Mutating a minibinder against thiosulfate sulfurtransferase like domain containing 1

The target is thiosulfate sulfurtransferase like domain containing 1, from Boreoeutheria.

Target sequence: MAGGSRAPSPAPTVSLPELRSLLASGQARLIDVRSREEVAAGTIPGALNIPVSELESALQMEPAAFQALYSAEKPKREDENLIFFCQVGKRGSQATQLARGLGYTGARNYAGAYREWLEKDG

Starting binder sequence: SSKELQAELDRLAEENARRQERLGILENFITALSKRIERDGGQSPRLKRLLELAKSRRDELKAMIRKTSEMYEELRRRQQ

In silico complex, binder last:
């Protein structure tokens, strides 16, 4: 069907109930893209911190270097539940679009973000 | 117990072996990144910030290795 959109599509999202389900089943890989200072005050349990300013380099480096720098396995492009979040949603959307542009087609944004997580106590 | 002490020594040694492997990978990454920045002949602020992060992680690993080695030697002396 011709007539595709002229505007970029919004980043796909995941809701808090779906996120909870994915975490409970061990199927989610969470990345907190806030600054290191923000994450020092707390994050969602199990999240890996990669500030959005580093994300492109992190996703393009060799897996061994990623492991050495972040103490975690680098996400694979075929991972279906790579989920980014930030404080209020904007950087998480930016991160999701960046990752999808690098071939991480399963990347999604937790748009409720850390603010919603704290409000709802996860 | 002597078996419990030996098990702890083995855990400390294995932990340091894993850290030494990561340190080697990180040193290689630092070397390669430094050469890339030098070849570009100039201002690579993102690469320089990444290099500083890598050096910080290297220093952390070295400190952890040193601390664990000290714990190992202290426990080893208690075996005698």
């Amino acid at each position: 069907m011709a007539g595709g959109s002229r505007a970029p599509s919004p980043a796909p999202t995941v809701s808090l109930p779906e996120l909870r389900s994915l975490l409970a089943s061990g199927q989610a890989r969470l990345i907190d893209v806030r600054s290191r200072e923000e994450v020092a005050a707390g994050t969602i349990p199990g999240a890996l911190n990669i500030p959005v300013s580093e994300l492109e380099s992190a996703l393009q480096m060799e897996p061994a270097a990623f492991q050495a720098l972040y103490s975690a396995e680098k996400p694979k492009r075929e991972d279906e539940n790579l989920i980014f979040f930030c404080q209020v949603g904007k950087r998480g959307s930016q991160a999701t679009q960046l990752a999808r542009g690098l071939g991480y087609t399963g990347a999604r944004n937790y748009a409720g973000a850390y603010r919603e997580w704290l409000e709802k106590d996860g | 117990s002597s078996k419990e002490l030996q098990a702890e020594l083995d855990r400390l040694a294995e932990e340091n072996a894993r850290r030494q492997e990561r340190l080697g990978i990180l040193e290689n990454f630092i070397t390669a990144l430094s050469k890339r920045i030098e070849r570009d002949g100039g201002q690579s602020p993102r690469l320089k910030r990444l290099l500083e992060l890598a050096k910080s992680r290297r220093d952390e690993l070295k400190a952890m290795i040193r601390k664990t080695s000290e714990m190992y030697e202290e426990l080893r002396r208690r075996q005698q």

All structures and binding outcomes here are computational estimates, and none has been measured.

Round 1. Would you expect mutating the binder's leucine 26 to serine and arginine 57 to phenylalanine to help it engage the target? They sit in its first and second helices respectively, with unknown contacts because the starting design cannot be placed reliably on the target. Prediction: No, they should hinder engagement. The variant cannot be placed either, so no contacts explain the loss. The starting design remains the current lead.

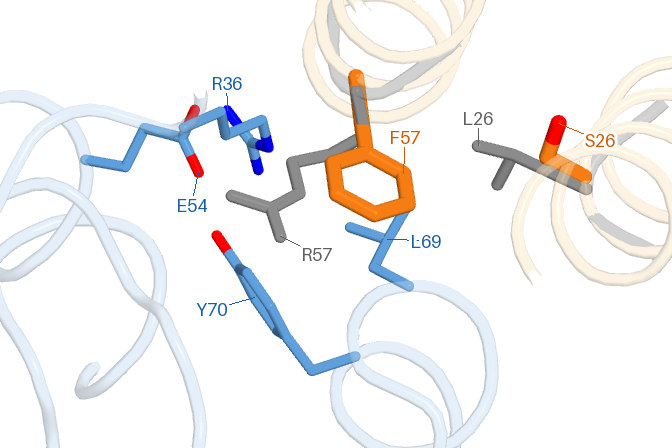
Binder arginine 57 to phenylalanine and leucine 26 to serine, with old side chains gray, new ones orange, and target Arg36, Glu54, Leu69 and Tyr70 blue. The close-ups each come from a single predicted structure, whose polar contacts are dashed; the description keeps to bonds found in a majority of the models.

Round 2. What happens to predicted binding if I change leucine 26 to tyrosine and, in the second helix, leucine 53 to valine? Neither leucine has known target partners. Prediction: Binding is expected to decrease, and both mutations are dropped. One side chain grows and the other shrinks, but without a dependable model of the complex the cause stays open.

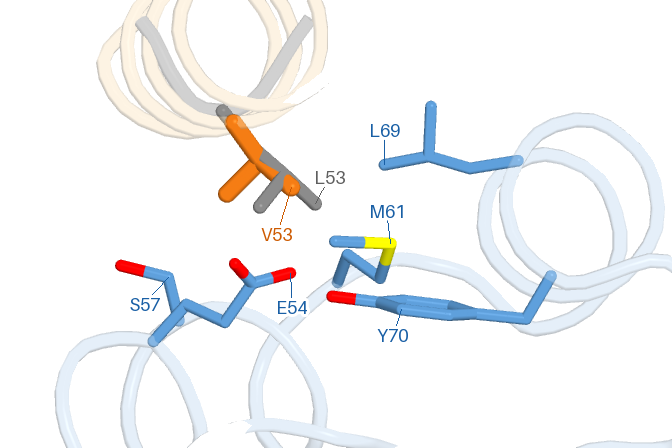
Binder leucine 53 to valine, with target Glu54, Ser57, Met61, Leu69 and Tyr70.

Round 3. Is a variant changing only leucine 53 to asparagine, a polar residue of similar size, predicted to bind better or worse than the current lead? Prediction: Neither; modelled binding is about the same. Asn53 rests against target Arg36, but the contact brings no evident advantage, and leucine stays.

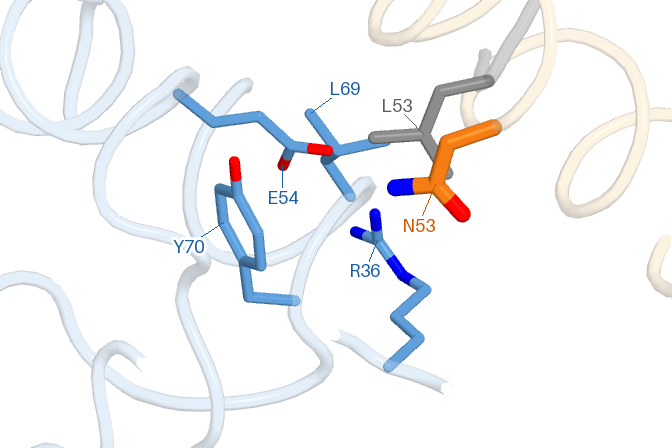
Binder leucine 53 to asparagine, with target Arg36, Glu54, Leu69 and Tyr70.

Round 4. Would you expect isoleucine 25 to threonine, in the first helix, and arginine 46 to lysine, in the second, to help? The contacts of both original residues are unknown. Prediction: Yes, they should help, and this variant becomes the current lead. The binder now takes a defined position on the target, yet neither new residue touches it consistently. The benefit may be indirect and cannot be assigned to either mutation.

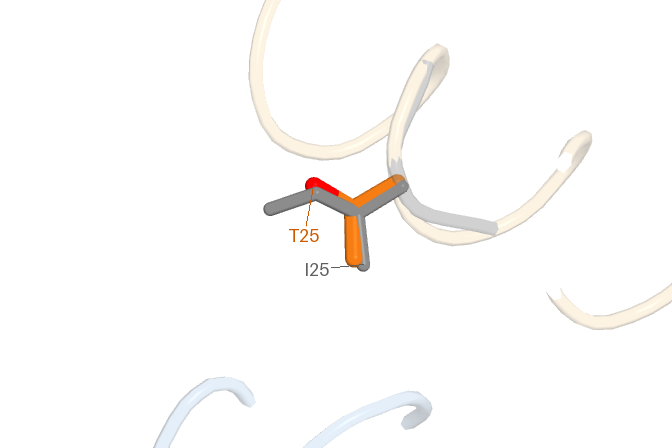
Binder isoleucine 25 to threonine, with no target residue near enough to draw.

Round 5. What happens to predicted binding if I change glutamate 60 to isoleucine? This second-helix glutamate lies against target Arg36 and forms a salt bridge with it, but also sits near the negative charge of target Glu54. Prediction: Computed binding decreases, so glutamate stays. Ile60 still touches Arg36, but the salt bridge is gone, as is binder Arg57's packing against Arg36. These losses probably outweigh any relief from charge repulsion.

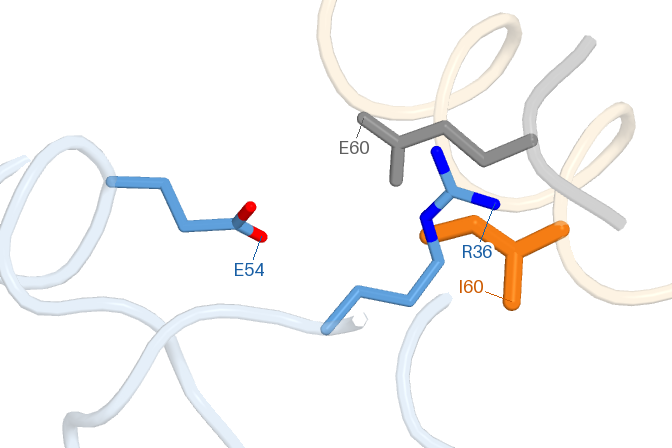
Binder glutamate 60 to isoleucine, with target Arg36 and Glu54.

Round 6. Is a variant with arginine 49 to glutamate and arginine 57 to alanine predicted to bind better or worse? In the second helix, Arg49 hydrogen bonds to target Ser57. Binder Arg57 hydrogen bonds to the backbone of target Leu69 and touches target Arg36 despite their like charges. Prediction: Far worse; expected binding drops sharply, and both arginines stay. The variant has no reliable placement. Losing two long hydrogen bond donors is a plausible cause, though their shares cannot be separated.

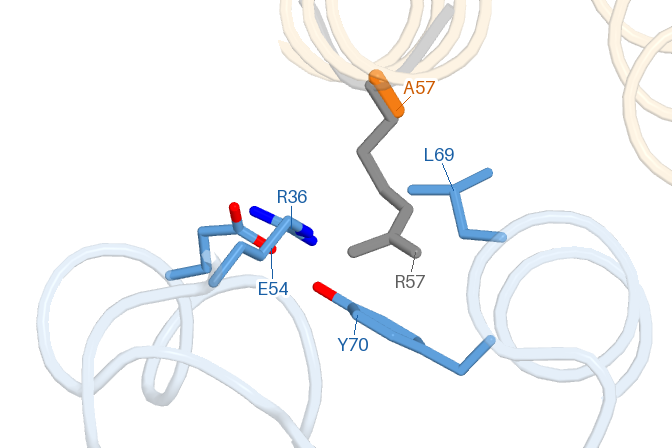
Binder arginine 57 to alanine, with target Arg36, Glu54, Leu69 and Tyr70.

Round 7. Would you expect phenylalanine 29 to isoleucine and alanine 54 to leucine to help? From the first helix, Phe29 covers target Ala65, Ala68 and Leu69, while Ala54 in the second just grazes Leu69. Prediction: No, they should greatly hinder engagement, and neither is kept. The complex becomes uncertain. Isoleucine may cover this nonpolar patch less well than a broad ring, leucine may crowd it, or both.

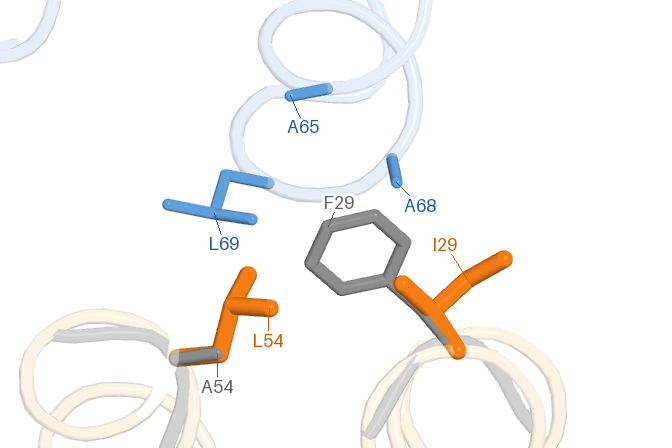
Binder phenylalanine 29 to isoleucine and alanine 54 to leucine, with target Ala65, Ala68 and Leu69.

Round 8. What happens if I introduce alanine 54 to glutamine and arginine 57 to glutamate? Binder Ala54 brushes target Leu69, while Arg57 bonds to that residue's backbone and lies against target Arg36. Prediction: Modelled binding falls steeply, and the current lead stands. No trustworthy arrangement emerges. Glutamate might seem a better neighbor for Arg36, but its side chain cannot donate the backbone hydrogen bond. That loss, or glutamine's bulk, may be responsible.

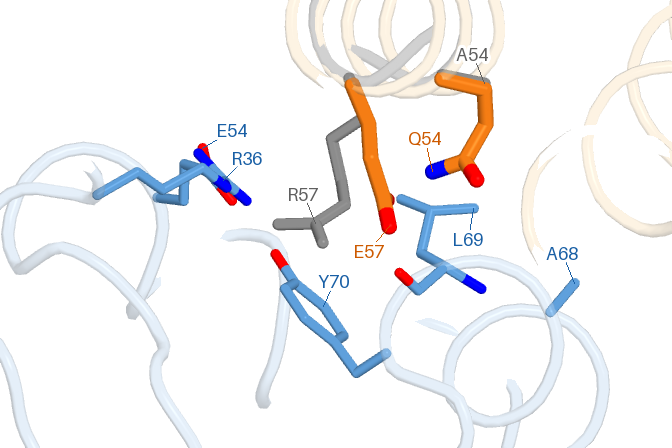
Binder arginine 57 to glutamate and alanine 54 to glutamine, with target Arg36, Glu54, Ala68, Leu69 and Tyr70.

Round 9. Is the arginine 22 to lysine variant expected to bind better or worse? This first-helix arginine makes only glancing contact with target Ser71. Prediction: Neither; computed binding is about the same, and arginine is retained. Lys22 settles against Ser71, suggesting that either long, positive side chain can serve here.

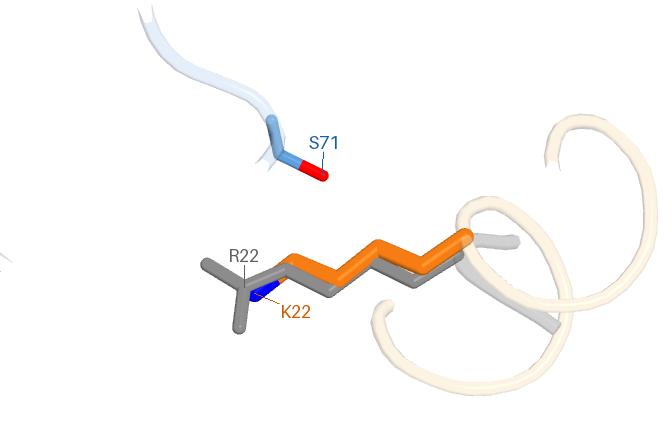
Binder arginine 22 to lysine, with target Ser71.

Round 10. Would you expect leucine 53 to glutamate and alanine 54 to isoleucine to help? Binder Leu53 nestles against target Glu54 and Leu69, and Ala54 only skims Leu69. Prediction: No, they should hinder engagement, so both are discarded. The new contacts are uncertain. A negative charge beside target Glu54 could be repelled, and isoleucine could be too large for alanine's space.

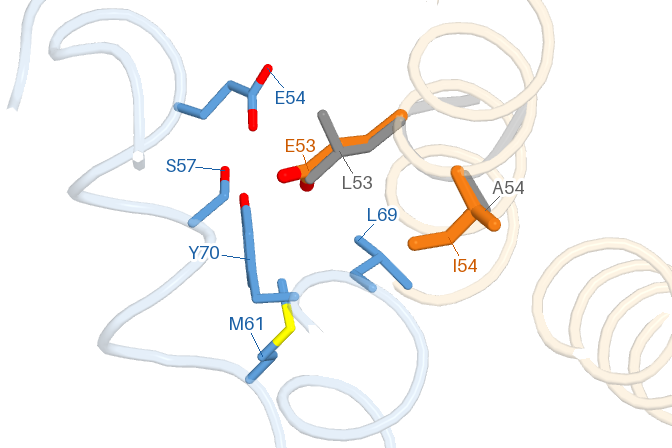
Binder leucine 53 to glutamate and alanine 54 to isoleucine, with target Glu54, Ser57, Met61, Leu69 and Tyr70.

Round 11. What happens if I change leucine 50 to glutamine and leucine 53 to isoleucine? In the second helix, Leu50 touches target Met61 and Ala65, and Leu53 touches target Glu54 and Leu69. Prediction: Binding is expected to increase, and both mutations enter the current lead. Gln50 keeps only the Met61 contact, while Ile53 keeps both partners. Binder Arg49 gains a hydrogen bond to the backbone of target Ser53, and binder Glu60 no longer sits close to target Glu54. The helix may be seated more favorably, though neither mutation can take sole credit.

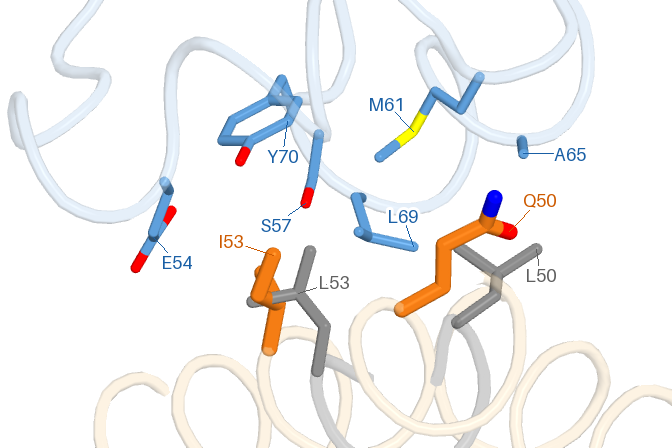
Binder leucine 53 to isoleucine and leucine 50 to glutamine, with target residues including Glu54, Met61, Ala65 and Leu69.

Round 12. Is the isoleucine 53 to histidine variant predicted to bind better or worse? Ile53 fits against target Glu54 and Leu69. Prediction: Far worse; modelled binding drops heavily, and isoleucine stays. The binder loses its defined position. A flat, polar ring is probably a poor substitute for branched hydrocarbon against Leu69.

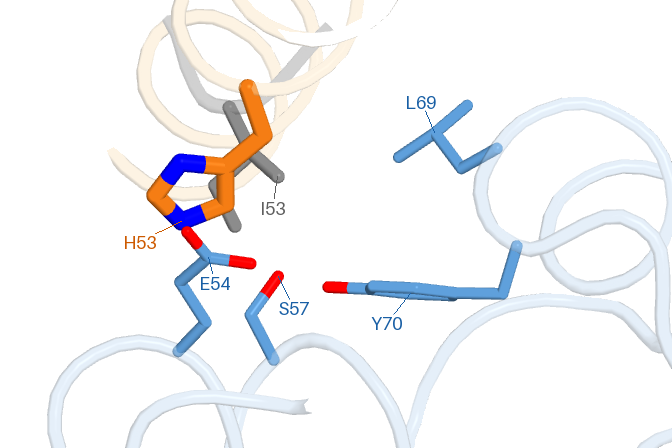
Binder isoleucine 53 to histidine, with target Glu54, Ser57, Leu69 and Tyr70.

Round 13. Would you expect phenylalanine 29 to isoleucine and glutamine 50 to methionine to help? Phe29 spans target Ala65, Ala68 and Leu69, and Gln50 meets target Met61. Prediction: No, they should severely hinder engagement, and the current lead is unchanged. The variant cannot be placed with confidence. Both pairs containing Ile29 fare badly, which suggests the ring matters, although neither isolates it.

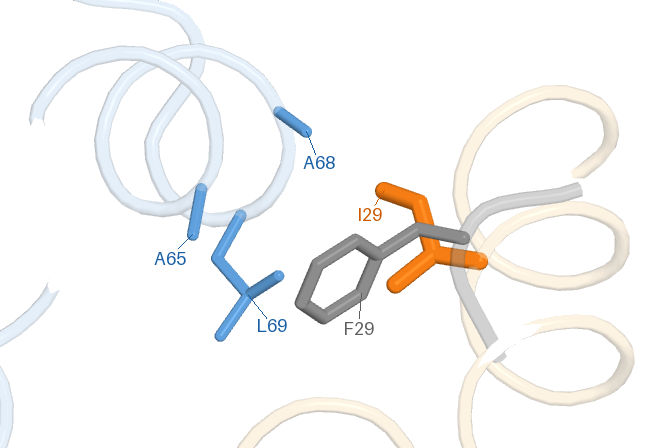
Binder phenylalanine 29 to isoleucine, with target Ala65, Ala68 and Leu69.

Round 14. What happens if I introduce alanine 54 to valine and glutamate 60 to valine? Ala54 now rests on target Leu69, and Glu60 lies against target Arg36 in a salt bridge. Prediction: Computed binding decreases, so neither is carried forward. Val54 still touches Leu69, but Val60 has no lasting target contact. Binder Leu26 picks up target Ala68, while Phe29 loses Leu69. Letting go of Arg36, disturbing the ring, or both could explain the decline.

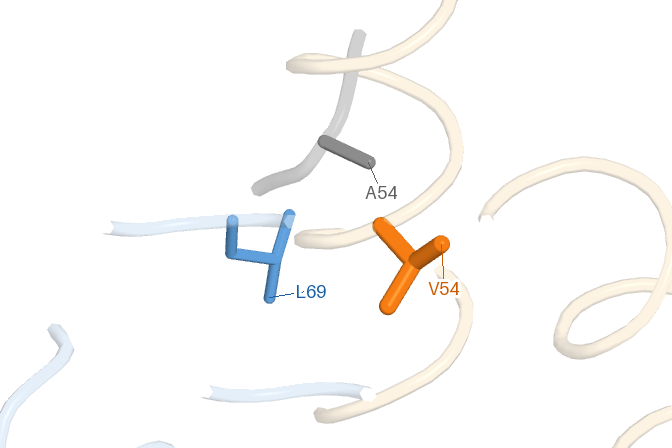
Binder alanine 54 to valine, with target Leu69.

Round 15. Is a variant with glutamate 60 to phenylalanine and lysine 67 to valine predicted to bind better or worse? Glu60 pairs with target Arg36, while Lys67, farther along the second helix, has no consistent target partner. Prediction: Far worse; expected binding drops sharply, and the pair is rejected. With no reliable structure of the complex, this round alone cannot show which mutation does the harm.

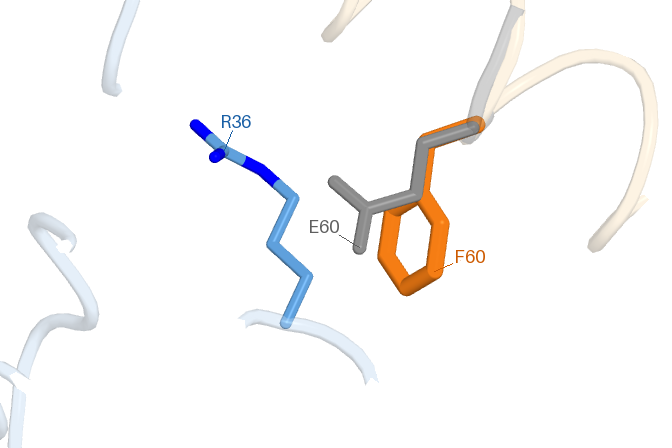
Binder glutamate 60 to phenylalanine, with target Arg36.

Round 16. Would you expect arginine 49 to leucine to help? Binder Arg49 hydrogen bonds to the backbone of target Ser53. Prediction: No, it should hinder engagement, so arginine remains. Leu49 leans on target Ser57, but its side chain cannot hydrogen bond. Nonpolar contact with a small polar residue apparently does not make up the difference.

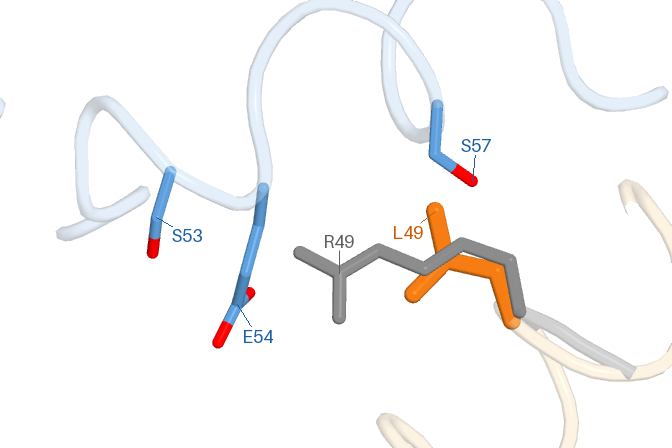
Binder arginine 49 to leucine, with target Ser53, Glu54 and Ser57.

Round 17. What happens if I change isoleucine 53 to alanine, where the binder meets target Glu54 and Leu69? Prediction: Modelled binding decreases greatly, and isoleucine is kept. The binder's placement becomes uncertain. Alanine suits a helix, but its single methyl group probably leaves a gap in this interface.

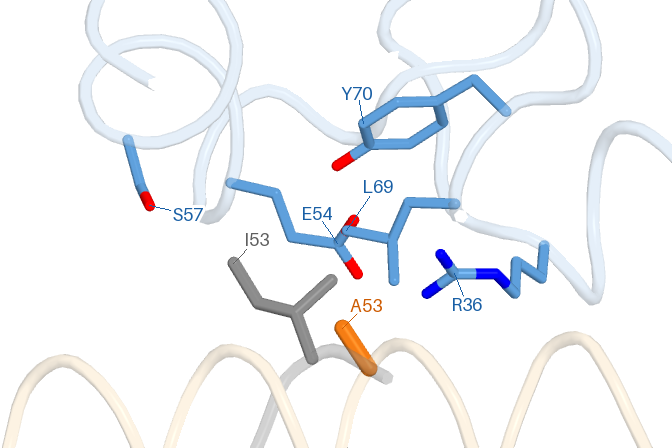
Binder isoleucine 53 to alanine, with target Arg36, Glu54, Ser57, Leu69 and Tyr70.

Round 18. Is a variant with glutamate 60 to phenylalanine alone expected to bind better or worse? Glu60 offers target Arg36 both packing and a salt bridge. Prediction: Far better; computed binding improves greatly, making this the current lead. Phe60 lies against target Arg36 and Glu37, and binder Ser56 gains a hydrogen bond to Arg36. Aromatic rings interact well with arginine, which may explain why phenylalanine compensates for the salt bridge where isoleucine does not. The variant in round 15 differs only by lysine 67 to valine, so that mutation is harmful alongside Phe60, for reasons the contacts do not reveal.

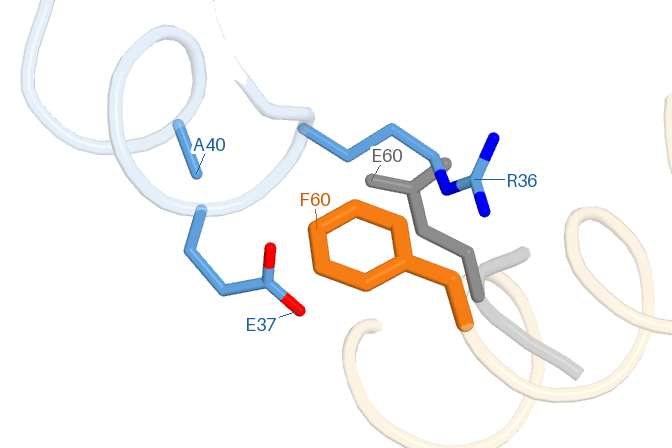
Binder glutamate 60 to phenylalanine, with target Arg36, Glu37 and Ala40.

The best design overall comes from round 18. It carries isoleucine 25 to threonine, arginine 46 to lysine, leucine 50 to glutamine, leucine 53 to isoleucine and glutamate 60 to phenylalanine. Its interface is modelled with confidence, and it is predicted to bind far better than the start.

Final binder sequence: SSKELQAELDRLAEENARRQERLGTLENFITALSKRIERDGGQSPKLKRQLEIAKSRRDFLKAMIRKTSEMYEELRRRQQ

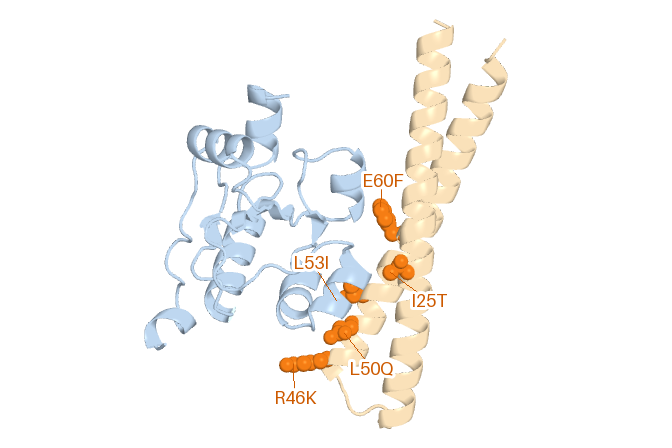
The final complex, with the target pale blue, the binder pale orange and side chains that differ from the start as orange spheres.

What does this target want from a binder? The predictions favor nonpolar cover around target Leu69. The binder's Phe29 ring spans Ala65, Ala68 and Leu69, and its branched Ile53 fits against Leu69 and Glu54. Around them, binder Leu26 meets Leu69, Thr25 meets Ala68 and Gln50 meets Met61. At target Arg36 and Glu37, the predictions favor an aromatic ring at binder position 60, with Ser56 hydrogen bonding to Arg36.

They also favor long hydrogen bond donors. Binder Arg49 reaches the backbone of target Ser53. Binder Arg57 bonds to the backbone of target Leu69, forms a salt bridge with Glu54 and rests on Tyr70, despite the like charge of nearby Arg36. Binder Arg22 bonds to target Ser71, though lysine does about as well in an earlier lead.

Once this interface is in place, the predictions argue against histidine or alanine at binder position 53, leucine at 49, isoleucine at 60, and valine at 67 alongside Phe60. On the less certain evidence of paired mutations, they also discourage replacing Phe29 or Arg57, or enlarging Ala54.